The starting design was a four-helix minibinder modelled against the kinetochore protein Spc24 from Caryophyllales. All structures were computed, and each change in binding was a prediction rather than a measurement.

Target: MVDNSPQIDINQLLSYCDDLVGVLRDKRDFNLLTQCVQQSKSIQSSSDSDFNTTQIAISVIVDKINELDHQRLSLEEQSQRLKKLEDEHEKEQRKLSFYASVTKIIPDLENPSKISGHIIDRDKKAVEKFEFDPLQEDAFDICNKTWKMINL

Starting binder: MTVAELIKEYLNNPELHDEAVKAMRKAMSKMFKEAQKVVKKGGLDDEEVKEIVKFLAEESVDLLEEPFEDDDDDEESKVGKIFEEFFLKIFKN

Predicted structure:
Amino acid sequence: MVDNSPQIDINQLLSYCDDLVGVLRDKRDFNLLTQCVQQSKSIQSSSDSDFNTTQIAISVIVDKINELDHQRLSLEEQSQRLKKLEDEHEKEQRKLSFYASVTKIIPDLENPSKISGHIIDRDKKAVEKFEFDPLQEDAFDICNKTWKMINL
Amino acid sequence: MTVAELIKEYLNNPELHDEAVKAMRKAMSKMFKEAQKVVKKGGLDDEEVKEIVKFLAEESVDLLEEPFEDDDDDEESKVGKIFEEFFLKIFKN
């Protein structure tokens, strides 16, 4: 039994089928790979956007922190200045109280041509206004009158 | 205790206010009474009387300011300037 049929090769036909299946599978695999690449690019783009947004937010927060620290230092300086002014005011109030208690006078310097002010009588709870004209009265007489009014 | 010591203690103890005021008034009264005696004797010209009053004004301000000054503060207070100007105004030319 000798078969001399050179025209039919089952192995070659199976090889062509395998090649065809391979081509079709390769196209499907290319489409899937293309979809994965596109999805990967979308994920990368979203991640880059989130990073940039976070960096901007951090920069804004840093700028705000620096602004608040500058405001804090300015307020500390103002607070120290206010304490100094309060201390100076308190000194002047103690000086005024002492001077007024010793002399019993609150001077009035608004009229430069007159010698005027108020005499304080703590016993009577009274304040009396006085006024002298230095052009009409001798200086020592004004001094003596003032001295009598304050009862020194 | 001297008048200067009492006034200095007032800076640290406000309870001493009335005692410091009384001591200062007594010192000023003594100074003014002595000046009145000198003027009443007569024989002083207008410039001599002016000098006595200027001395009284300057010493009065110095005495009043002494309790509130320290070695590092040589500027006169606003209140002190007002009182000094008042006393000197009596006799300015």

The binder's second and third helices laid Val21, Met24, Leu64 and Phe68 on a helical target surface around Phe98 and Val102. Its fourth helix brought Phe83, Phe86 and Ile90 to a hydrophobic patch that included the target's Ile105, Pro107, Ile115 and Phe130. Each design was compared with the parent sequence, the best found up to that point.

## Design 1: Phe68 and Phe86

Tyrosine in place of Phe68, with isoleucine in place of Phe86, gave a predicted loss of binding. The parent's rings had touched the target's Lys95 and Phe98, and its hydrophobic patch, respectively. The variant could not be placed reliably, and either mutation might have been responsible.

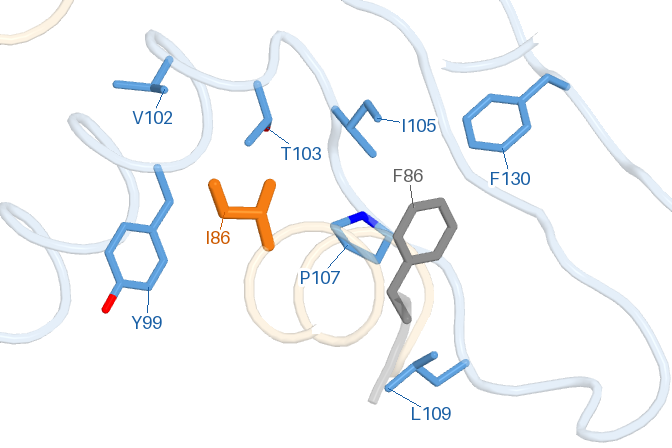
Isoleucine (orange) in place of Phe86 (gray), overlaid on the parent's pose near target Ile105, Pro107 and Phe130 (blue). In every panel, a dashed line is a polar contact in that particular model; the discussion ignores those that don't recur across predictions.

## Design 2: Arg25 and Phe83

Were the binder to take glutamine in place of Arg25 and threonine in place of Phe83, predicted binding would weaken. Arg25 had hydrogen-bonded to the target backbone at Val102, Ile150 and Asn151, while Phe83 lay against target Tyr99 and Pro107. Shorter side chains might have fallen short at either site, but the pose was too uncertain to tell.

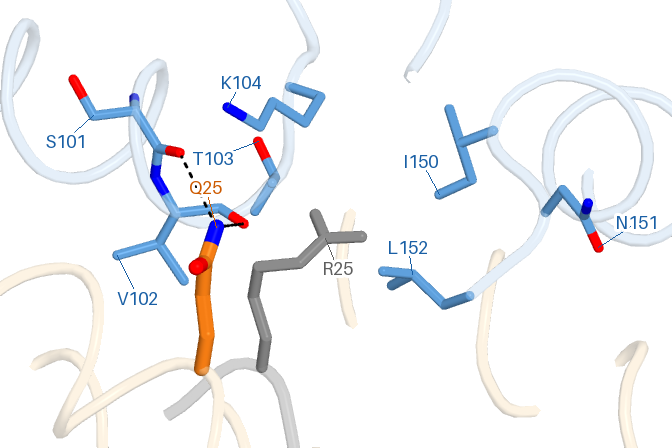
Glutamine in place of Arg25, near target Val102, Ile150 and Asn151.

## Design 3: Arg25 and Ser29

Isoleucine in place of Arg25, with tryptophan in place of Ser29, was predicted to be detrimental. No dependable pose emerged. Isoleucine cannot supply arginine's side-chain hydrogen bonds, and tryptophan is far bulkier than the serine that had bonded to the backbone of target Leu152. Either could have mattered.

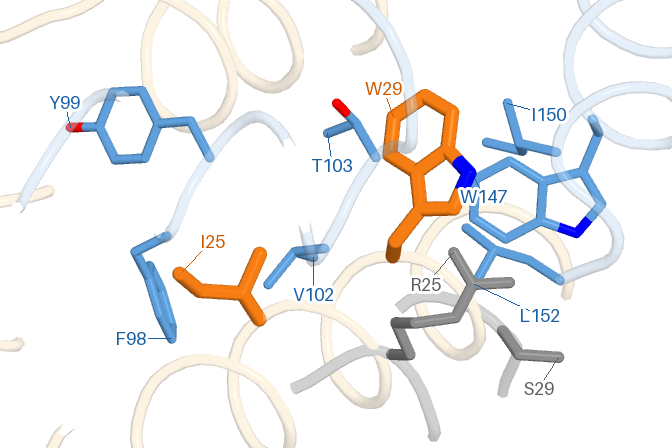
Isoleucine and tryptophan in place of Arg25 and Ser29, overlaid on the parent's pose near target Val102 and Leu152.

## Design 4: Val39

Methionine in place of Val39 was expected to leave affinity about the same. Neither side chain, on the second helix, touched the target consistently, although binder Asn93 newly met target Pro134. The mutation was not kept.

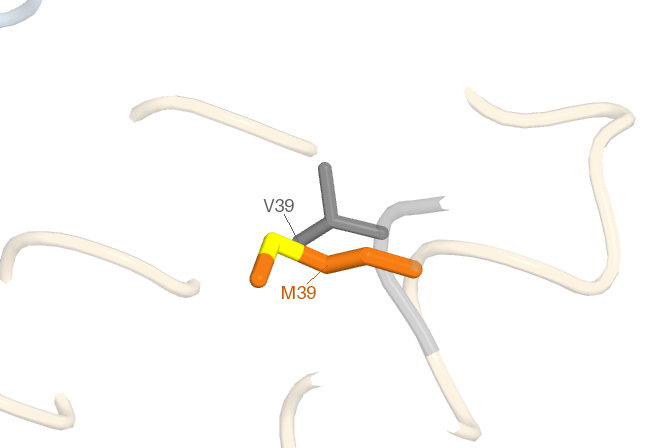
Methionine in place of Val39, with the old binder overlaid on the new pose and no target residue close enough to draw.

## Design 5: Phe86

With leucine in place of Phe86, the binder was predicted to hold the target less firmly. This single mutation left the pose uncertain. Leucine is hydrophobic but smaller and not flat, suggesting that the target patch from Ile105 to Phe130 needed shape as well as a nonpolar partner.

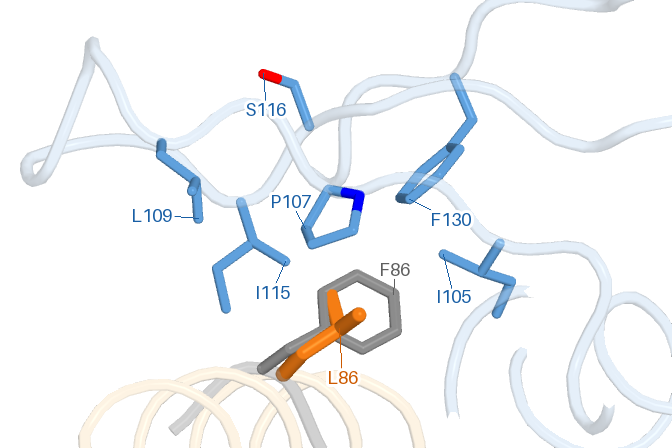
Leucine in place of Phe86, near target Ile105, Pro107, Ile115 and Phe130.

## Design 6: Phe32 and Val53

Tyrosine in place of Phe32, together with methionine in place of Val53, helped predicted binding. Tyrosine preserved the contact with target Trp147. On the third helix, methionine touched target Phe140 as valine had, and also reached Cys143. That reach may have helped, though neither mutation was tried alone. Both entered the parent sequence.

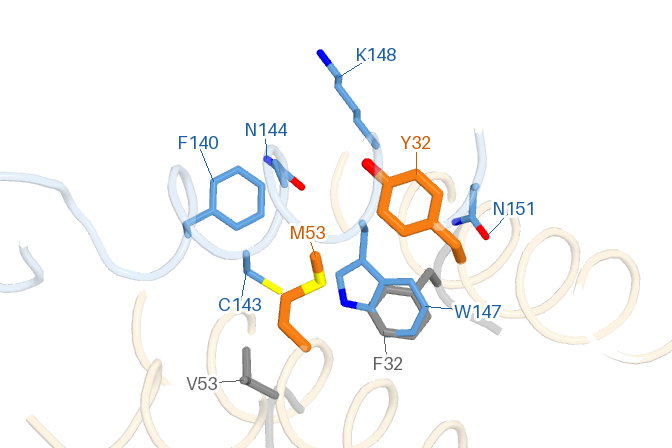
Tyrosine and methionine in place of Phe32 and Val53, near target Phe140, Cys143 and Trp147.

## Design 7: Phe86

For methionine in place of Phe86, the computed verdict was a loss. Methionine still met target Ile105, Ile115 and Phe130, but missed Pro107. Nearby, binder Glu85 left target Leu109, and binder Lys89 lost its hydrogen bond to target Asn111. A flexible chain apparently filled the patch less well than a ring.

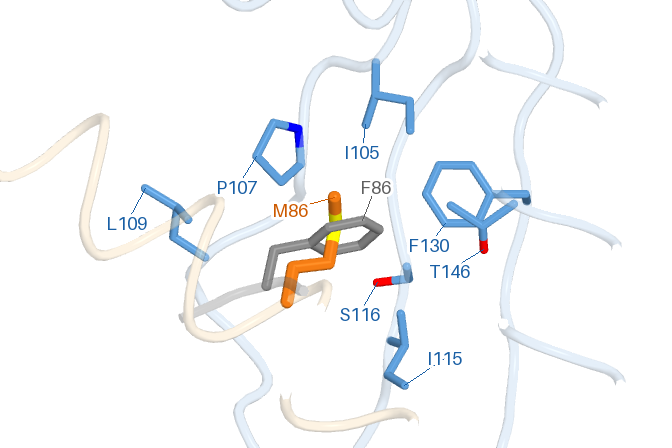
Methionine in place of Phe86, near target Ile105, Pro107, Ile115 and Phe130.

## Design 8: Lys89

Putting arginine in place of Lys89 would, by prediction, improve binding. From the fourth helix, lysine had hydrogen-bonded to the target backbone at Asn111 and Lys114. Arginine bonded at Leu109 and Asn111 instead, and lay against Leu109 and Pro112. Its broad guanidinium group, rich in hydrogen-bond donors, probably suited this loop's carbonyls. Arg89 joined the parent sequence.

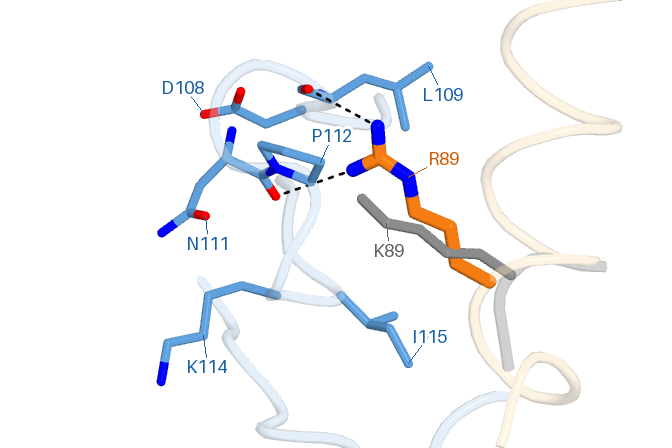
Arginine in place of Lys89, near target Leu109, Asn111 and Pro112.

## Design 9: Phe83

Tryptophan in place of Phe83 was computed to be essentially inconsequential. It retained target Tyr99, Thr103 and Pro107, added Leu96 and Ala100, and hydrogen-bonded to Thr103 and the Ile105 backbone. Why these additions brought no benefit was unclear. The parent sequence kept phenylalanine.

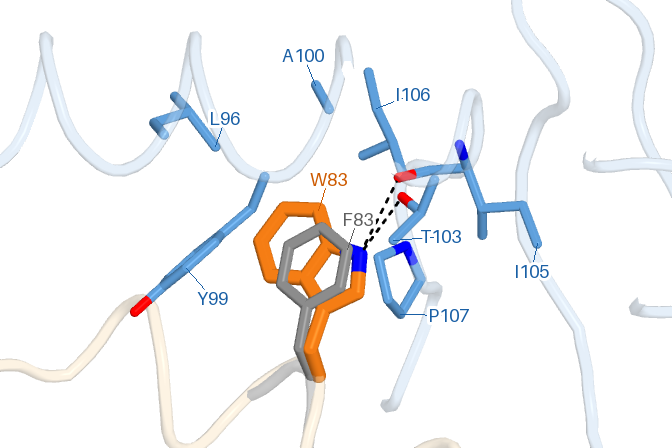
Tryptophan in place of Phe83, near target Leu96, Tyr99, Thr103 and Ile105.

## Design 10: Ser60 and Lys78

Arginine in place of Ser60, with glutamine in place of Lys78, was expected to lower affinity. Arginine rested on target Trp147, which serine had only grazed, but glutamine lacked the backbone hydrogen bond that Lys78 had made to target Glu92. Losing that bond, or a positive charge near the glutamate, may have outweighed the new packing.

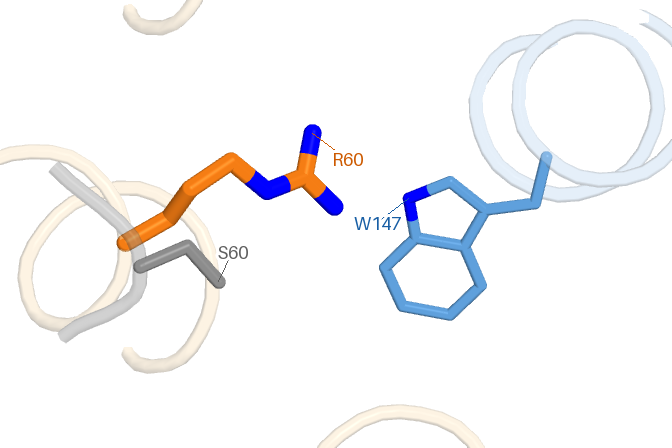
Arginine in place of Ser60, beside target Trp147.

## Design 11: Asp72 and Phe86

With proline in place of Asp72 and histidine in place of Phe86, the modelled binder held the target much less firmly. Proline removed a salt bridge from a binder loop to target Lys95. Histidine, smaller and more polar than phenylalanine, stayed on the patch but lost target Ile105. Both plausibly contributed.

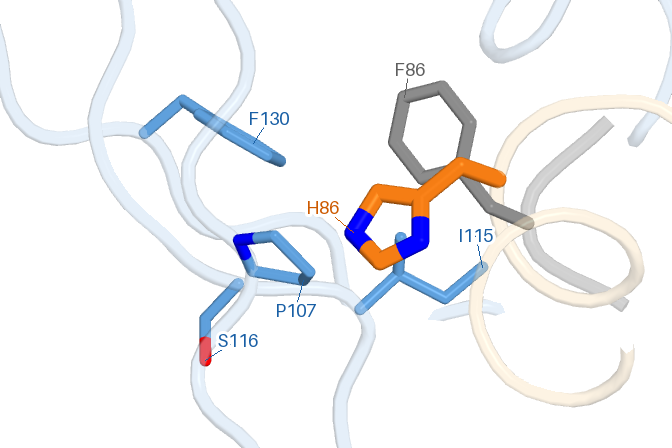
Histidine in place of Phe86, with the old binder overlaid on the new pose, near target Pro107, Ile115 and Phe130.

## Design 12: Val21 and Glu85

Isoleucine in place of Val21, with histidine in place of Glu85, hurt predicted binding severely. Valine had sat against target Phe98, Ser101 and Val102, and glutamate against target Leu109. Crowding at position 21 was conceivable, but without a trustworthy pose the cause remained open.

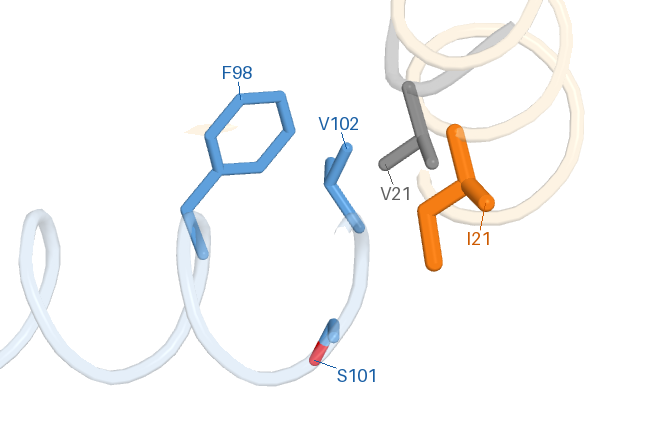
Isoleucine in place of Val21, near target Phe98, Ser101 and Val102.

## Design 13: Phe86

Methionine in place of Phe86, now alongside Arg89, gave a large predicted loss. This time the binder could not be positioned with confidence. The result again suggested that the target's hydrophobic patch preferred the phenyl ring.

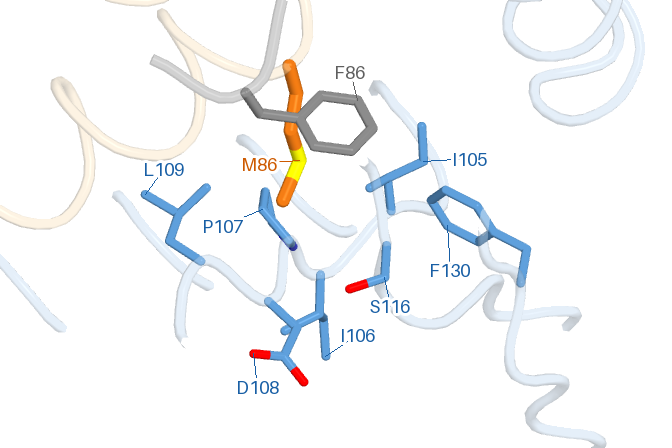
Methionine in place of Phe86, overlaid on the parent's pose near target Ile105, Pro107 and Phe130.

## Design 14: Met24 and Phe68

Were the binder to carry isoleucine in place of both Met24 and Phe68, it would be expected to bind more weakly. Position 24 still touched target Phe98 and Val102, and position 68 still touched target Lys95, Phe98 and Tyr99, so the contacts offered no explanation. Isoleucine's branched shape may have fitted less well.

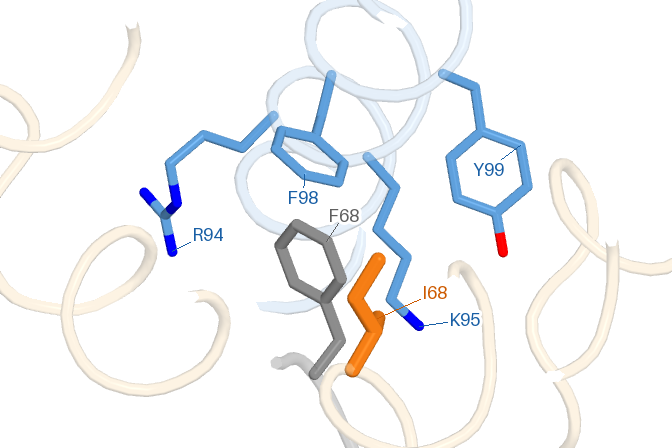
Isoleucine in place of Phe68, near target Lys95, Phe98 and Tyr99.

## Design 15: Val49 and Glu65

Threonine in place of Val49, with phenylalanine in place of Glu65, was predicted to be strongly beneficial. On the third helix, phenylalanine settled against target Tyr99, which glutamate had scarcely reached, while threonine gave up valine's contact with target Phe140. Binder Met53 also left Phe140, and binder Tyr10, Leu11 and Pro14 gained contacts at target Arg94 and Lys95. The new aromatic pairing was a plausible cause, but was not tested separately. Both mutations entered the parent sequence.

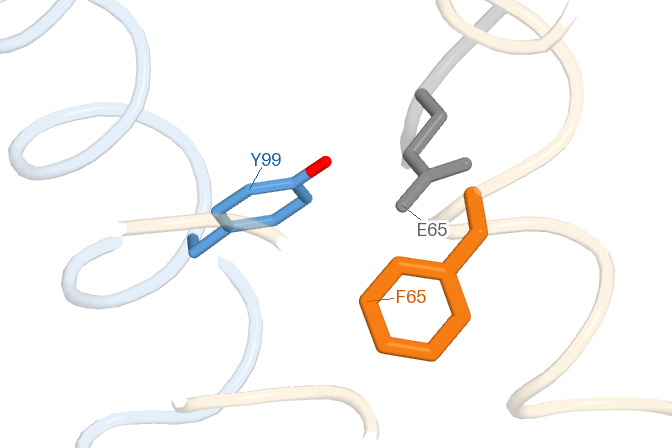
Phenylalanine in place of Glu65, beside target Tyr99.

## Design 16: Val79

Alanine in place of Val79 was expected to leave affinity largely intact. On the fourth helix, alanine preserved the backbone hydrogen bond to target Glu92 and the contacts with target Lys95, Leu96 and Tyr99, so valine's extra bulk seemed dispensable. The parent sequence stayed unchanged.

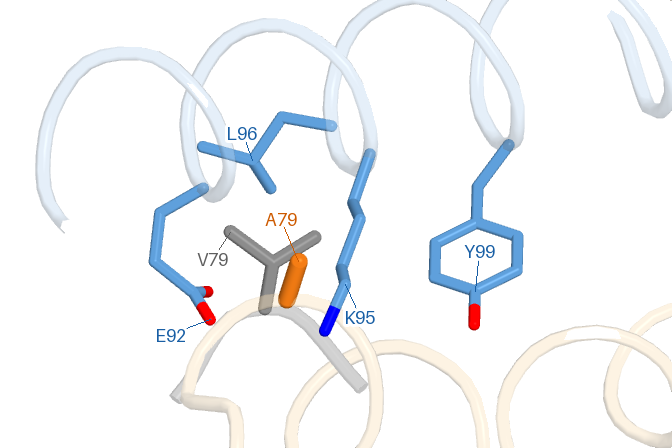
Alanine in place of Val79, near target Glu92, Lys95, Leu96 and Tyr99.

## What the predictions favored

Design 15 was the best overall, with a confidently modelled interface and predicted binding far better than at the start. It carried the new residues Tyr32, Thr49, Met53, Phe65 and Arg89.

Final binder: MTVAELIKEYLNNPELHDEAVKAMRKAMSKMYKEAQKVVKKGGLDDEETKEIMKFLAEESVDLLFEPFEDDDDDEESKVGKIFEEFFLRIFKN

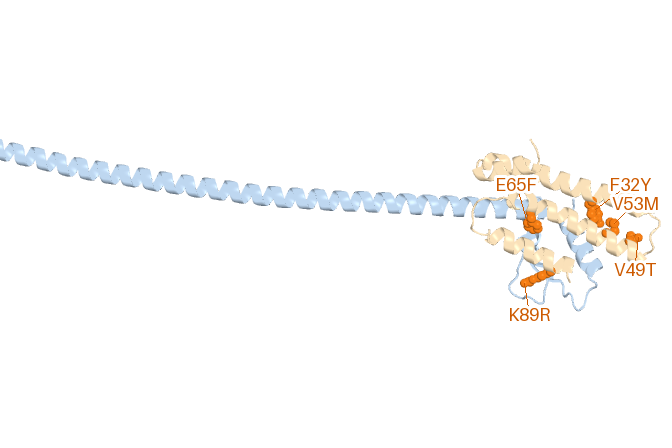
The final complex, with the target pale blue, the binder pale orange and the mutated side chains as orange spheres.

The predictions favored nonpolar cover for two target surfaces. Around target Phe98, Tyr99 and Val102, the binder used Val21, Met24 and Leu64, with aromatic rings at 65 and 68. On target Ile105, Pro107, Ile115 and Phe130, it was best served by phenylalanine at 86. Beside that, binder position 83 accepted either phenylalanine or tryptophan, and position 79 needed no more than alanine.

At the edges, the favored binder offered Tyr32 to target Trp147, arginines at 25 and 89 to the target backbone, and an acidic loop residue to target Lys95. The clearest thing to avoid was a smaller or more flexible side chain at 86. Replacing Arg25, Asp72 or Phe68, or enlarging Val21, also accompanied predicted losses, though only in paired mutations.